# Recognition of a DUF2493 domain by a nanobody

The surface covered by this nanobody, on a DUF2493 domain-containing protein from a marine sediment metagenome, consisted mainly of a helix, the strand beside it and neighbouring loops. It offered an exposed leucine among glutamates, backbone groups available for hydrogen bonding, and a nonpolar stretch of proline and phenylalanine. All structures and changes in binding described here came from computation, not experiment.

Target sequence: MKVIIAGSRQIMNYQLVSAVISNTLSKYNIQITEIVSGCAGGVDTLGEQWALEHGVKVEPFPALWDDITVPNALIRTNKFGKQYNARAGFQRNEKMAQYGDVLIAVWDGESRGTRDMIKAAKSKNLAVYVYNTSIGG

Starting nanobody: QVQLQESGGGLVQAGGSLRLSCAASGTISNIRYMGWYRQAPGKEREFVATISSDGRIFYADSVKGRFTISRDNAKNTVYLQMNSLKPEDTAVYYCAVFLTGRPSEIYWGQGTQVTVSS

Co-folded model of the target and the binder:
């Protein structure tokens, strides 16, 4: 199965993320073939680290912020005057949901990017496992 | 369609040093990670170190402070400087490259023997 690892950019605890991945795969008997990564910081990077440590393939889906020529781009200008596609992250999440079989999300309950990834995975009928690190927050 | 050439292995006394290198050739435009893994007789292959194209580095706990990974992106070559070698570092060391794209692939080298005598 192709397993998407996504979550909050603020989560930097590898021991936590690694345990969540390994325990979820074991508990639900998921036969992983590759990690699918959005290439962001935090949980995305820690998921790539888990794959490297276990000799598992990584399928990267970087958000193409600088490509303003894609269909349905939302062109904005950053504080340095450079144009970017403000929808690149959401478009990348849709592509990952189309590609993967499972989502494992490690989420602070607040990240909008993680919320969108969960929504996209559910809309594509993926198996979705969410671990909320901040209850009541 | 990726060829990996490892070199630098050999026999060394405990406390000594070796430098491994691995050059990648072929269809190599999309290498995201390069790294080293090792396998001792009767054991499973274990992770040693990786370095990404943008310079992110991960080490196994057992080698932190003793081993240093580096890469030359222009030559598509990864290096492992191994210092303060111990008998338990004895293994076949494999180079690996992680290609991005569709499909993503892992390519493995043939391995180079490192033997650390006490």
């Amino acid at each position: 199965m192709k397993v998407i690892i996504a979550g909050s950019r603020q989560i930097m605890n590898y021991q936590l993320v690694s345990a969540v991945i390994s325990n979820t795969l074991s508990k639900y008997n998921i036969q992983i073939t590759e990690i699918v990564s959005g290439c962001a910081g935090g949980v995305d990077t820690l998921g790539e680290q888990w794959a490297l440590e276990h000799g598992v393939k990584v399928e990267p889906f970087p958000a193409l912020w600088d490509d303003i020529t894609v269909p349905n781009a939302l062109i904005r200008t950053n504080k340095f005057g450079k144009q970017y596609n403000a929808r690149a992250g959401f478009q990348r999440n849709e592509k990952m949901a189309q590609y993967g079989d499972v989502l494992i999300a490690v989420w602070d309950g607040e990240s909008r990017g993680t919320r969108d990834m969960i929504k996209a995975a559910k809309s594509k009928n993926l198996a979705v496992y969410v671990y909320n690190t901040s209850i009541g927050g | 369609q990726v060829q990996l050439q490892e070199s630098g292995g050999g026999l060394v006394q405990a406390g000594g040093s070796l430098r491994l290198s691995c050059a990648a050739s072929g269809t190599i435009s999309n290498i995201r990670y390069m790294g080293w893994y090792r396998q001792a007789p009767g054991k499973e292959r274990e992770f040693v170190a990786t370095i990404s194209s943008d310079g992110r580095i991960f080490y196994a706990d057992s080698v932190k402070g003793r081993f240093t990974i580096s890469r030359d992106n222009a030559k598509n070559t990864v290096y492992l400087q191994m210092n303060s070698l111990k008998p338990e570092d004895t293994a076949v060391y494999y180079c690996a490259v992680f290609l991005t794209g569709r499909p993503s692939e892992i390519y493995w080298g043939q391995g180079t023997q490192v033997t650390v005598s006490s």

Numbering is sequential along each chain and follows no antibody scheme. In the starting model, the binder's CDR1, CDR2 and framework gathered around target E48 and L52 on the helix, while CDR3 lay along target V56 to F61. Each trial was made on the running best, initially the starting design, and its substitutions were kept only if they improved on it.

## Trial 1: F98N and G101N

In the binder's CDR3, F98 rested against target L52, and G101 grazed target E59. With both changed to asparagine, the variant scored below the running best. N98 made only glancing contact with target V58, N101 still brushed E59, and binder T100 lost its contact with target P60. Reduced nonpolar contact may explain the decline, although the two substitutions were not separated.

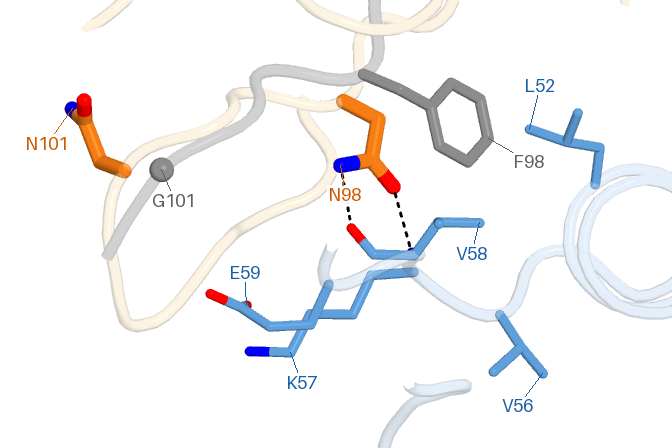
F98N and G101N near target L52, V58 and E59, with old side chains in gray, new ones in orange and target residues in blue. Each close-up shows one of several predicted models, with close polar atoms joined by dashes; a bond that most other predictions lack is treated as absent in the text.

## Trial 2: F98R

Arginine alone replaced binder F98, the ring lying against target L52. Predicted affinity was far lower, and the complex could not be modelled with confidence. In this background, the pose may have relied on the ring to cover the leucine.

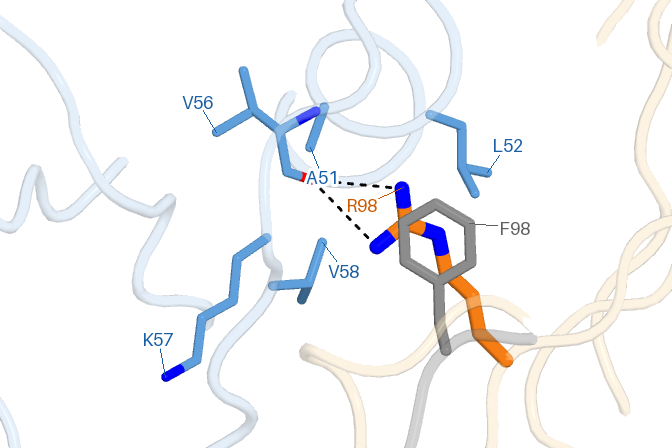
F98R beside target L52, V56 and K57.

## Trial 3: R102A

Binder R102 in CDR3 formed a salt bridge with target E59, lay against E59 and F61, and hydrogen-bonded to the backbone of target P60. Shortening it to alanine had a strongly negative predicted effect. No reliable pose emerged, plausibly because a methyl group supplies neither the reach nor the charge behind those contacts.

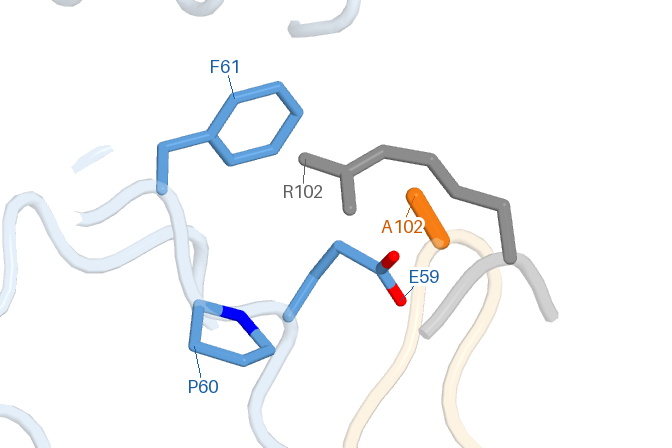
R102A beside target E59, P60 and F61.

## Trial 4: F98V and R102I

Branched aliphatic residues replaced binder F98, which touched target L52, and binder R102, the partner of target E59. The variant scored far below the running best. Its placement was uncertain, so new contacts could not be assigned. Isoleucine cannot form a salt bridge, which may have contributed along with the loss of the ring.

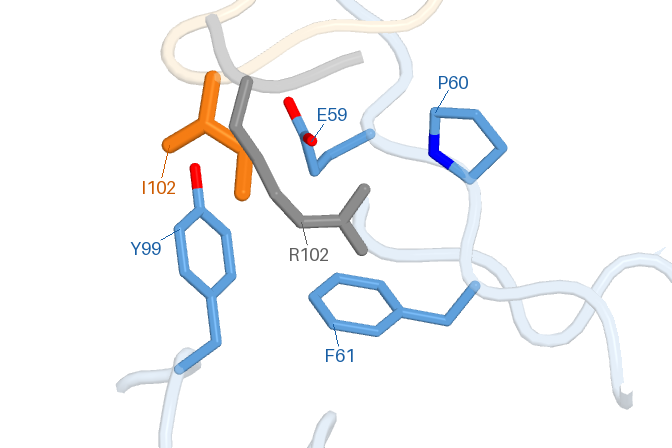
R102I near target E59, P60 and F61, with the variant laid onto the earlier pose.

## Trial 5: I106F

Binder I106, late in CDR3, sat against target V56 and K57. Phenylalanine in its place left predicted affinity much lower. The model settled on no dependable arrangement, and one possibility is that the larger, flat ring did not fit where isoleucine had.

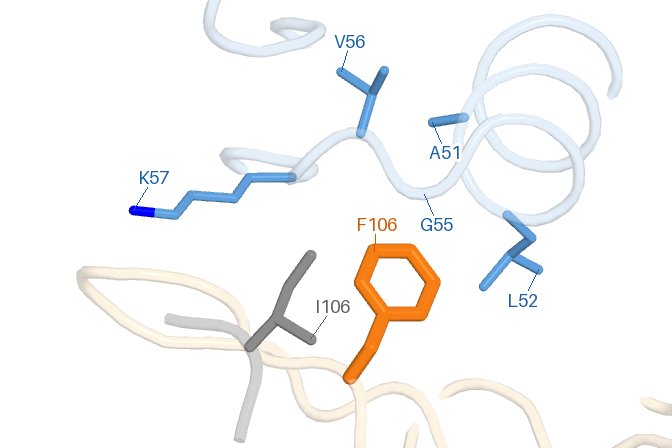
I106F near target G55, V56 and K57.

## Trial 6: F58N and F98L

Two binder rings were replaced together: F58 in CDR2, which contacted target Q49 and L52, and F98, which also met L52. The predicted effect was large and negative. No trustworthy complex was obtained. Withdrawing two partners from the same leucine probably weakened the hold on the helix, though the share of each was unknown.

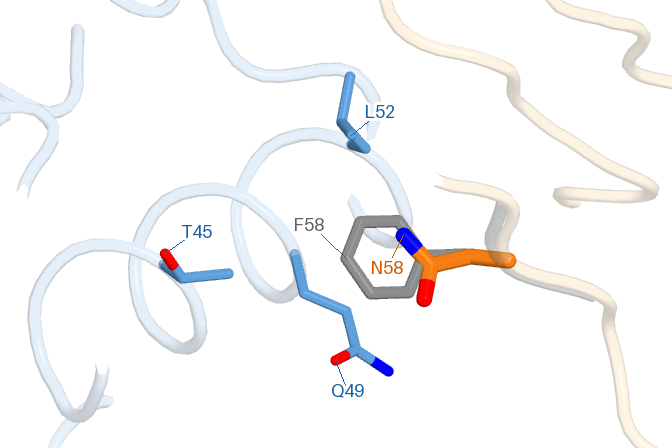
F58N near target T45, Q49 and L52, with the variant superimposed on the earlier pose.

## Trial 7: F58L and R102Y

Leucine replaced binder F58 against target Q49 and L52, while tyrosine replaced binder R102 against target E59, P60 and F61. This pair scored far below the running best, and its binding geometry remained unresolved. Tyrosine kept bulk at position 102 but not charge, so the result was consistent with a need for arginine there. The smaller side chain at position 58 may also have mattered.

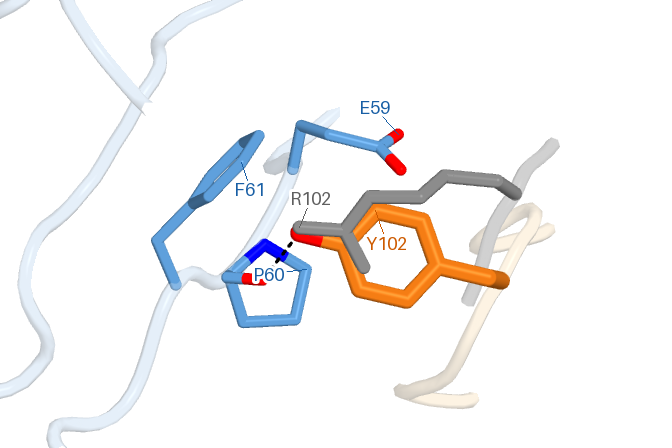
R102Y beside target E59, P60 and F61.

## Trial 8: S104Y

Binder S104 lay close against the target strand, hydrogen-bonding to the backbone of V58 and, through both its own backbone and its side chain, to E59. With tyrosine there, predicted affinity was far lower. No convincing pose was found. Although tyrosine retains a hydroxyl, its ring would probably hold CDR3 too far from the strand for these short-range bonds.

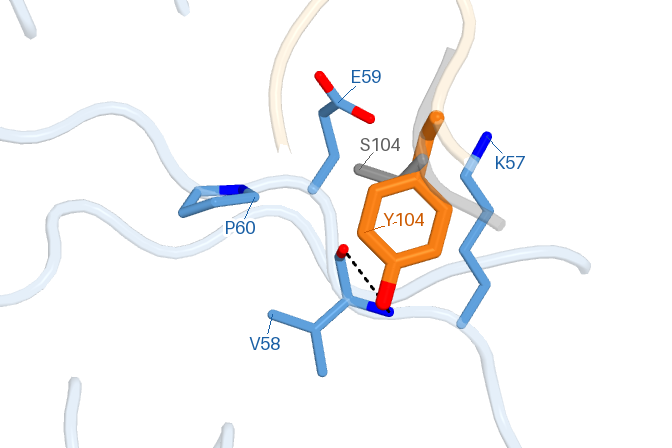
S104Y along target K57, V58, E59 and P60.

## Trial 9: F58Y and I106L

Binder F58, against target Q49 and L52, gained a hydroxyl, and binder I106, against target V56 and K57, became its isomer leucine. The design scored far below the running best and could not be placed reliably. No contacts were available to explain so large a response, which hinted that at least one site was sensitive to exact shape.

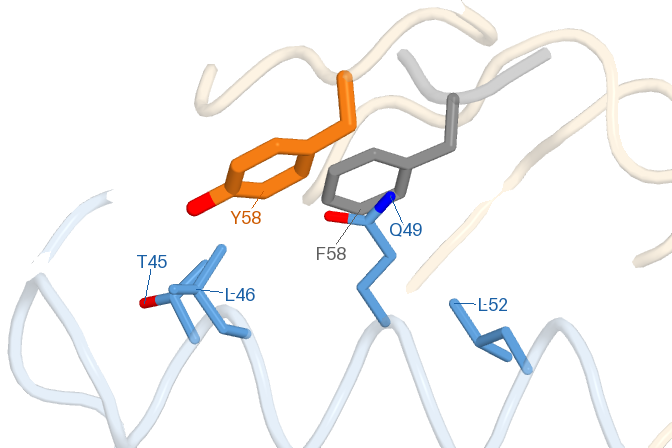
F58Y beside target T45, Q49 and L52.

## Trial 10: F58H and P103R

Histidine replaced binder F58 next to target Q49 and L52, and arginine replaced binder P103, which only skimmed target E59. Together they had a strongly negative predicted effect, leaving the pose in doubt. A more polar ring may have suited the leucine less well, or removing proline may have loosened CDR3.

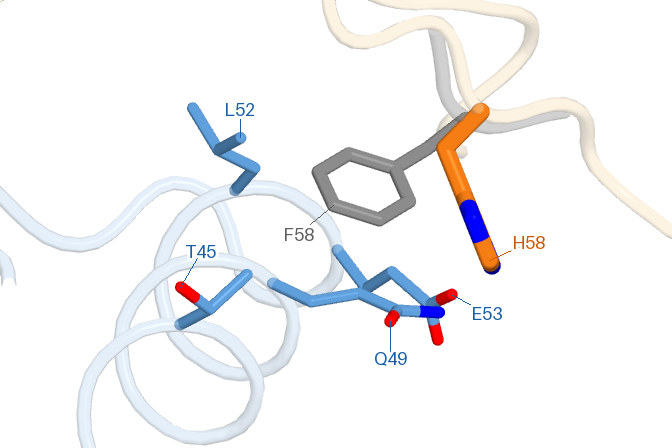
F58H near target Q49, L52 and E53, with the variant overlaid on the earlier pose.

## Trial 11: Y33G and F98V

Binder Y33 in CDR1 hydrogen-bonded to target E48 and shared target L52 with binder F98. When the two became glycine and valine, respectively, predicted affinity was much lower. Modelling gave no secure orientation. The pair removed considerable surface and a hydrogen-bond donor, and either loss could have contributed.

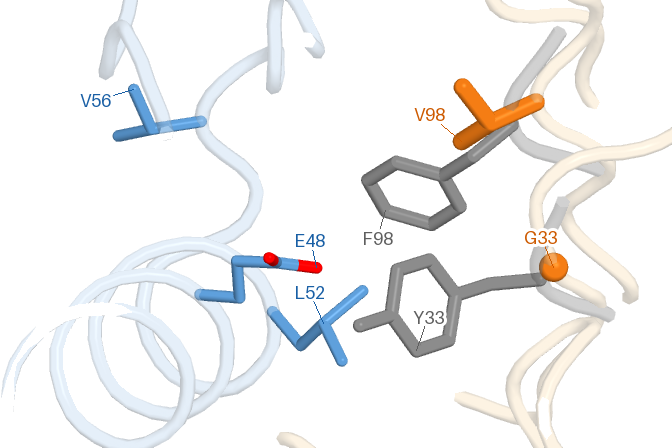
Y33G and F98V near target E48, L52 and V56, with the variant laid onto the earlier pose.

## Trial 12: P103H and I106Y

Binder P103, in slight contact with target E59, became histidine, and binder I106, resting on target V56 and K57, became tyrosine. The variant scored far below the running best, which was still the starting design. No well-defined complex resulted. An aromatic residue at position 106 may again have fitted poorly, but the loss of proline confounded that reading.

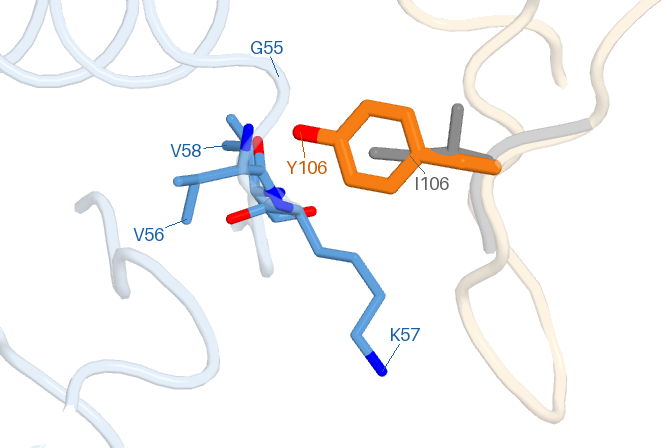
I106Y near target G55, V56 and K57, with the variant superimposed on the earlier pose.

## Trial 13: R32Y

Binder R32 in CDR1 formed a salt bridge with target E48. With tyrosine in its place, predicted affinity was far higher, and the variant became the running best.

Y32 hydrogen-bonded to target E48 and laid its ring against target E48, V58 and P60. CDR3 also adjusted: binder G101 gained a backbone hydrogen bond to target E59, while binder R102 gained contact with target Y99 and lost its bond to the P60 backbone. Tyrosine probably helped by keeping a polar link to the glutamate while burying nonpolar surface nearby. Exposed salt bridges often contribute little, because water competes for both charges.

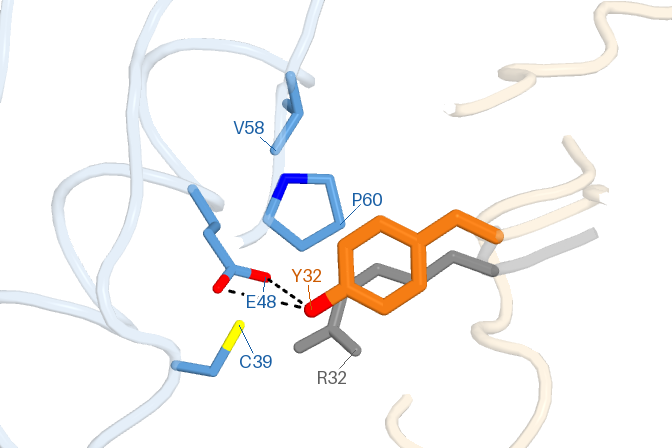
R32Y among target C39, E48, V58 and P60.

## Trial 14: G101L and S104L

In the design carrying Y32, binder G101 bonded through its backbone to target E59, and binder S104 hydrogen-bonded with target K57, V58 and E59. Leucine at both positions had a strongly negative predicted effect, and neither substitution was kept. The variant had no credible pose. As with S104Y, added bulk probably disrupted the close approach to the strand, and replacing glycine may also have restricted the loop.

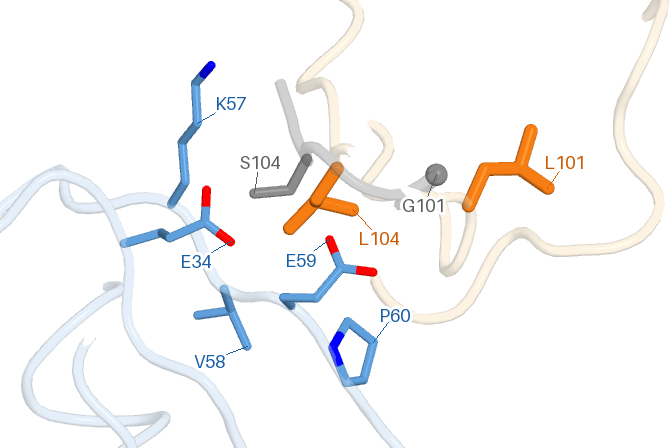
G101L and S104L along target K57, V58, E59 and P60.

## Trial 15: F98R and E105Q

In the same running best, binder F98 contacted target L52 and K57, while binder E105 only brushed K57. With arginine at position 98 and glutamine at position 105, the design scored above the running best, and both substitutions were kept.

The pose shifted. R98 lay against target K57 despite their like charges, and Q105 had no persistent target contact. Binder Y32 left target E48 and V58 for C39 and P62, and binder Y33 picked up target V58. The contacts of the substituted residues did not themselves explain the gain, which may have come from this rearrangement. Since F98R alone had been strongly unfavourable in the starting design, its effect appeared to depend on Y32, Q105 or both.

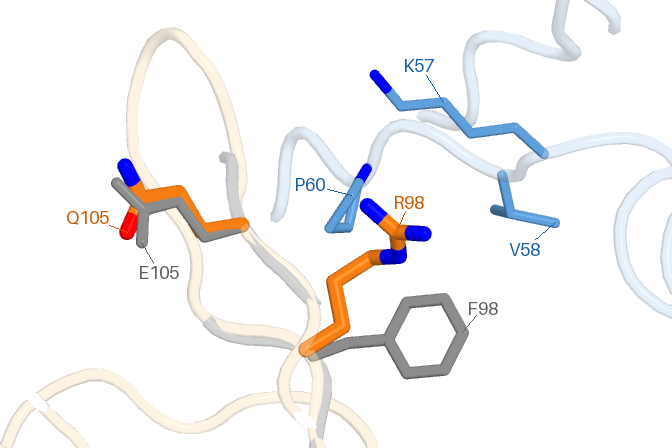
F98R and E105Q with target K57, V58 and P60, with the old binder laid onto the new pose.

## The final design

The best design carried R32Y, F98R and E105Q. It scored far above the starting nanobody, and its interface was predicted with confidence.

Final sequence: QVQLQESGGGLVQAGGSLRLSCAASGTISNIYYMGWYRQAPGKEREFVATISSDGRIFYADSVKGRFTISRDNAKNTVYLQMNSLKPEDTAVYYCAVRLTGRPSQIYWGQGTQVTVSS

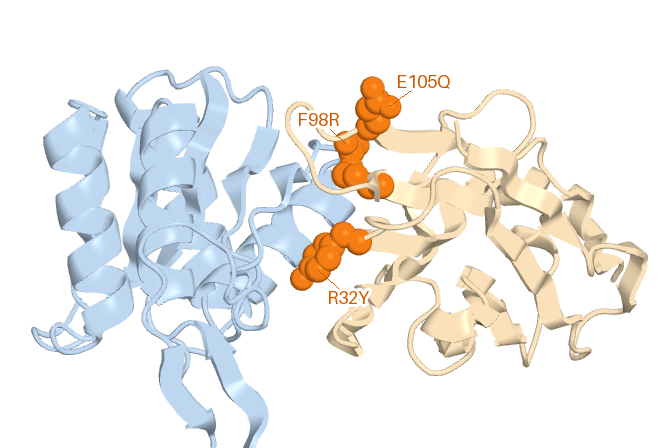
The whole final complex, with the target in pale blue, the binder in pale orange and the side chains that differ from the start as orange spheres.

## What this target wants from a binder

The predictions favoured aromatic side chains across the target's helix and neighbouring prolines. The clearest case was tyrosine at binder position 32, which finally contacted target C39, P60 and P62. Binder Y33 linked target E48 with V58 and P60, while binder F47 and F58 covered target L52. Every replacement of Y33 or F58 scored far lower, though always alongside another substitution. Polar support, untested by substitution, included a salt bridge from binder R56 to target E48 and backbone hydrogen bonds from binder Y59 and D61 to target Q49 and E53.

Along the strand, the predictions favoured a small hydrogen-bonding serine at binder position 104 against target E59, and arginine at position 102, which finally lay against target F61. They disfavoured bulk at position 104, loss of R102 and, in the starting background, aromatic residues at position 106. Binder position 98 depended on context: phenylalanine was preferred at first, and arginine was favoured only with Y32 and Q105 in a shifted pose.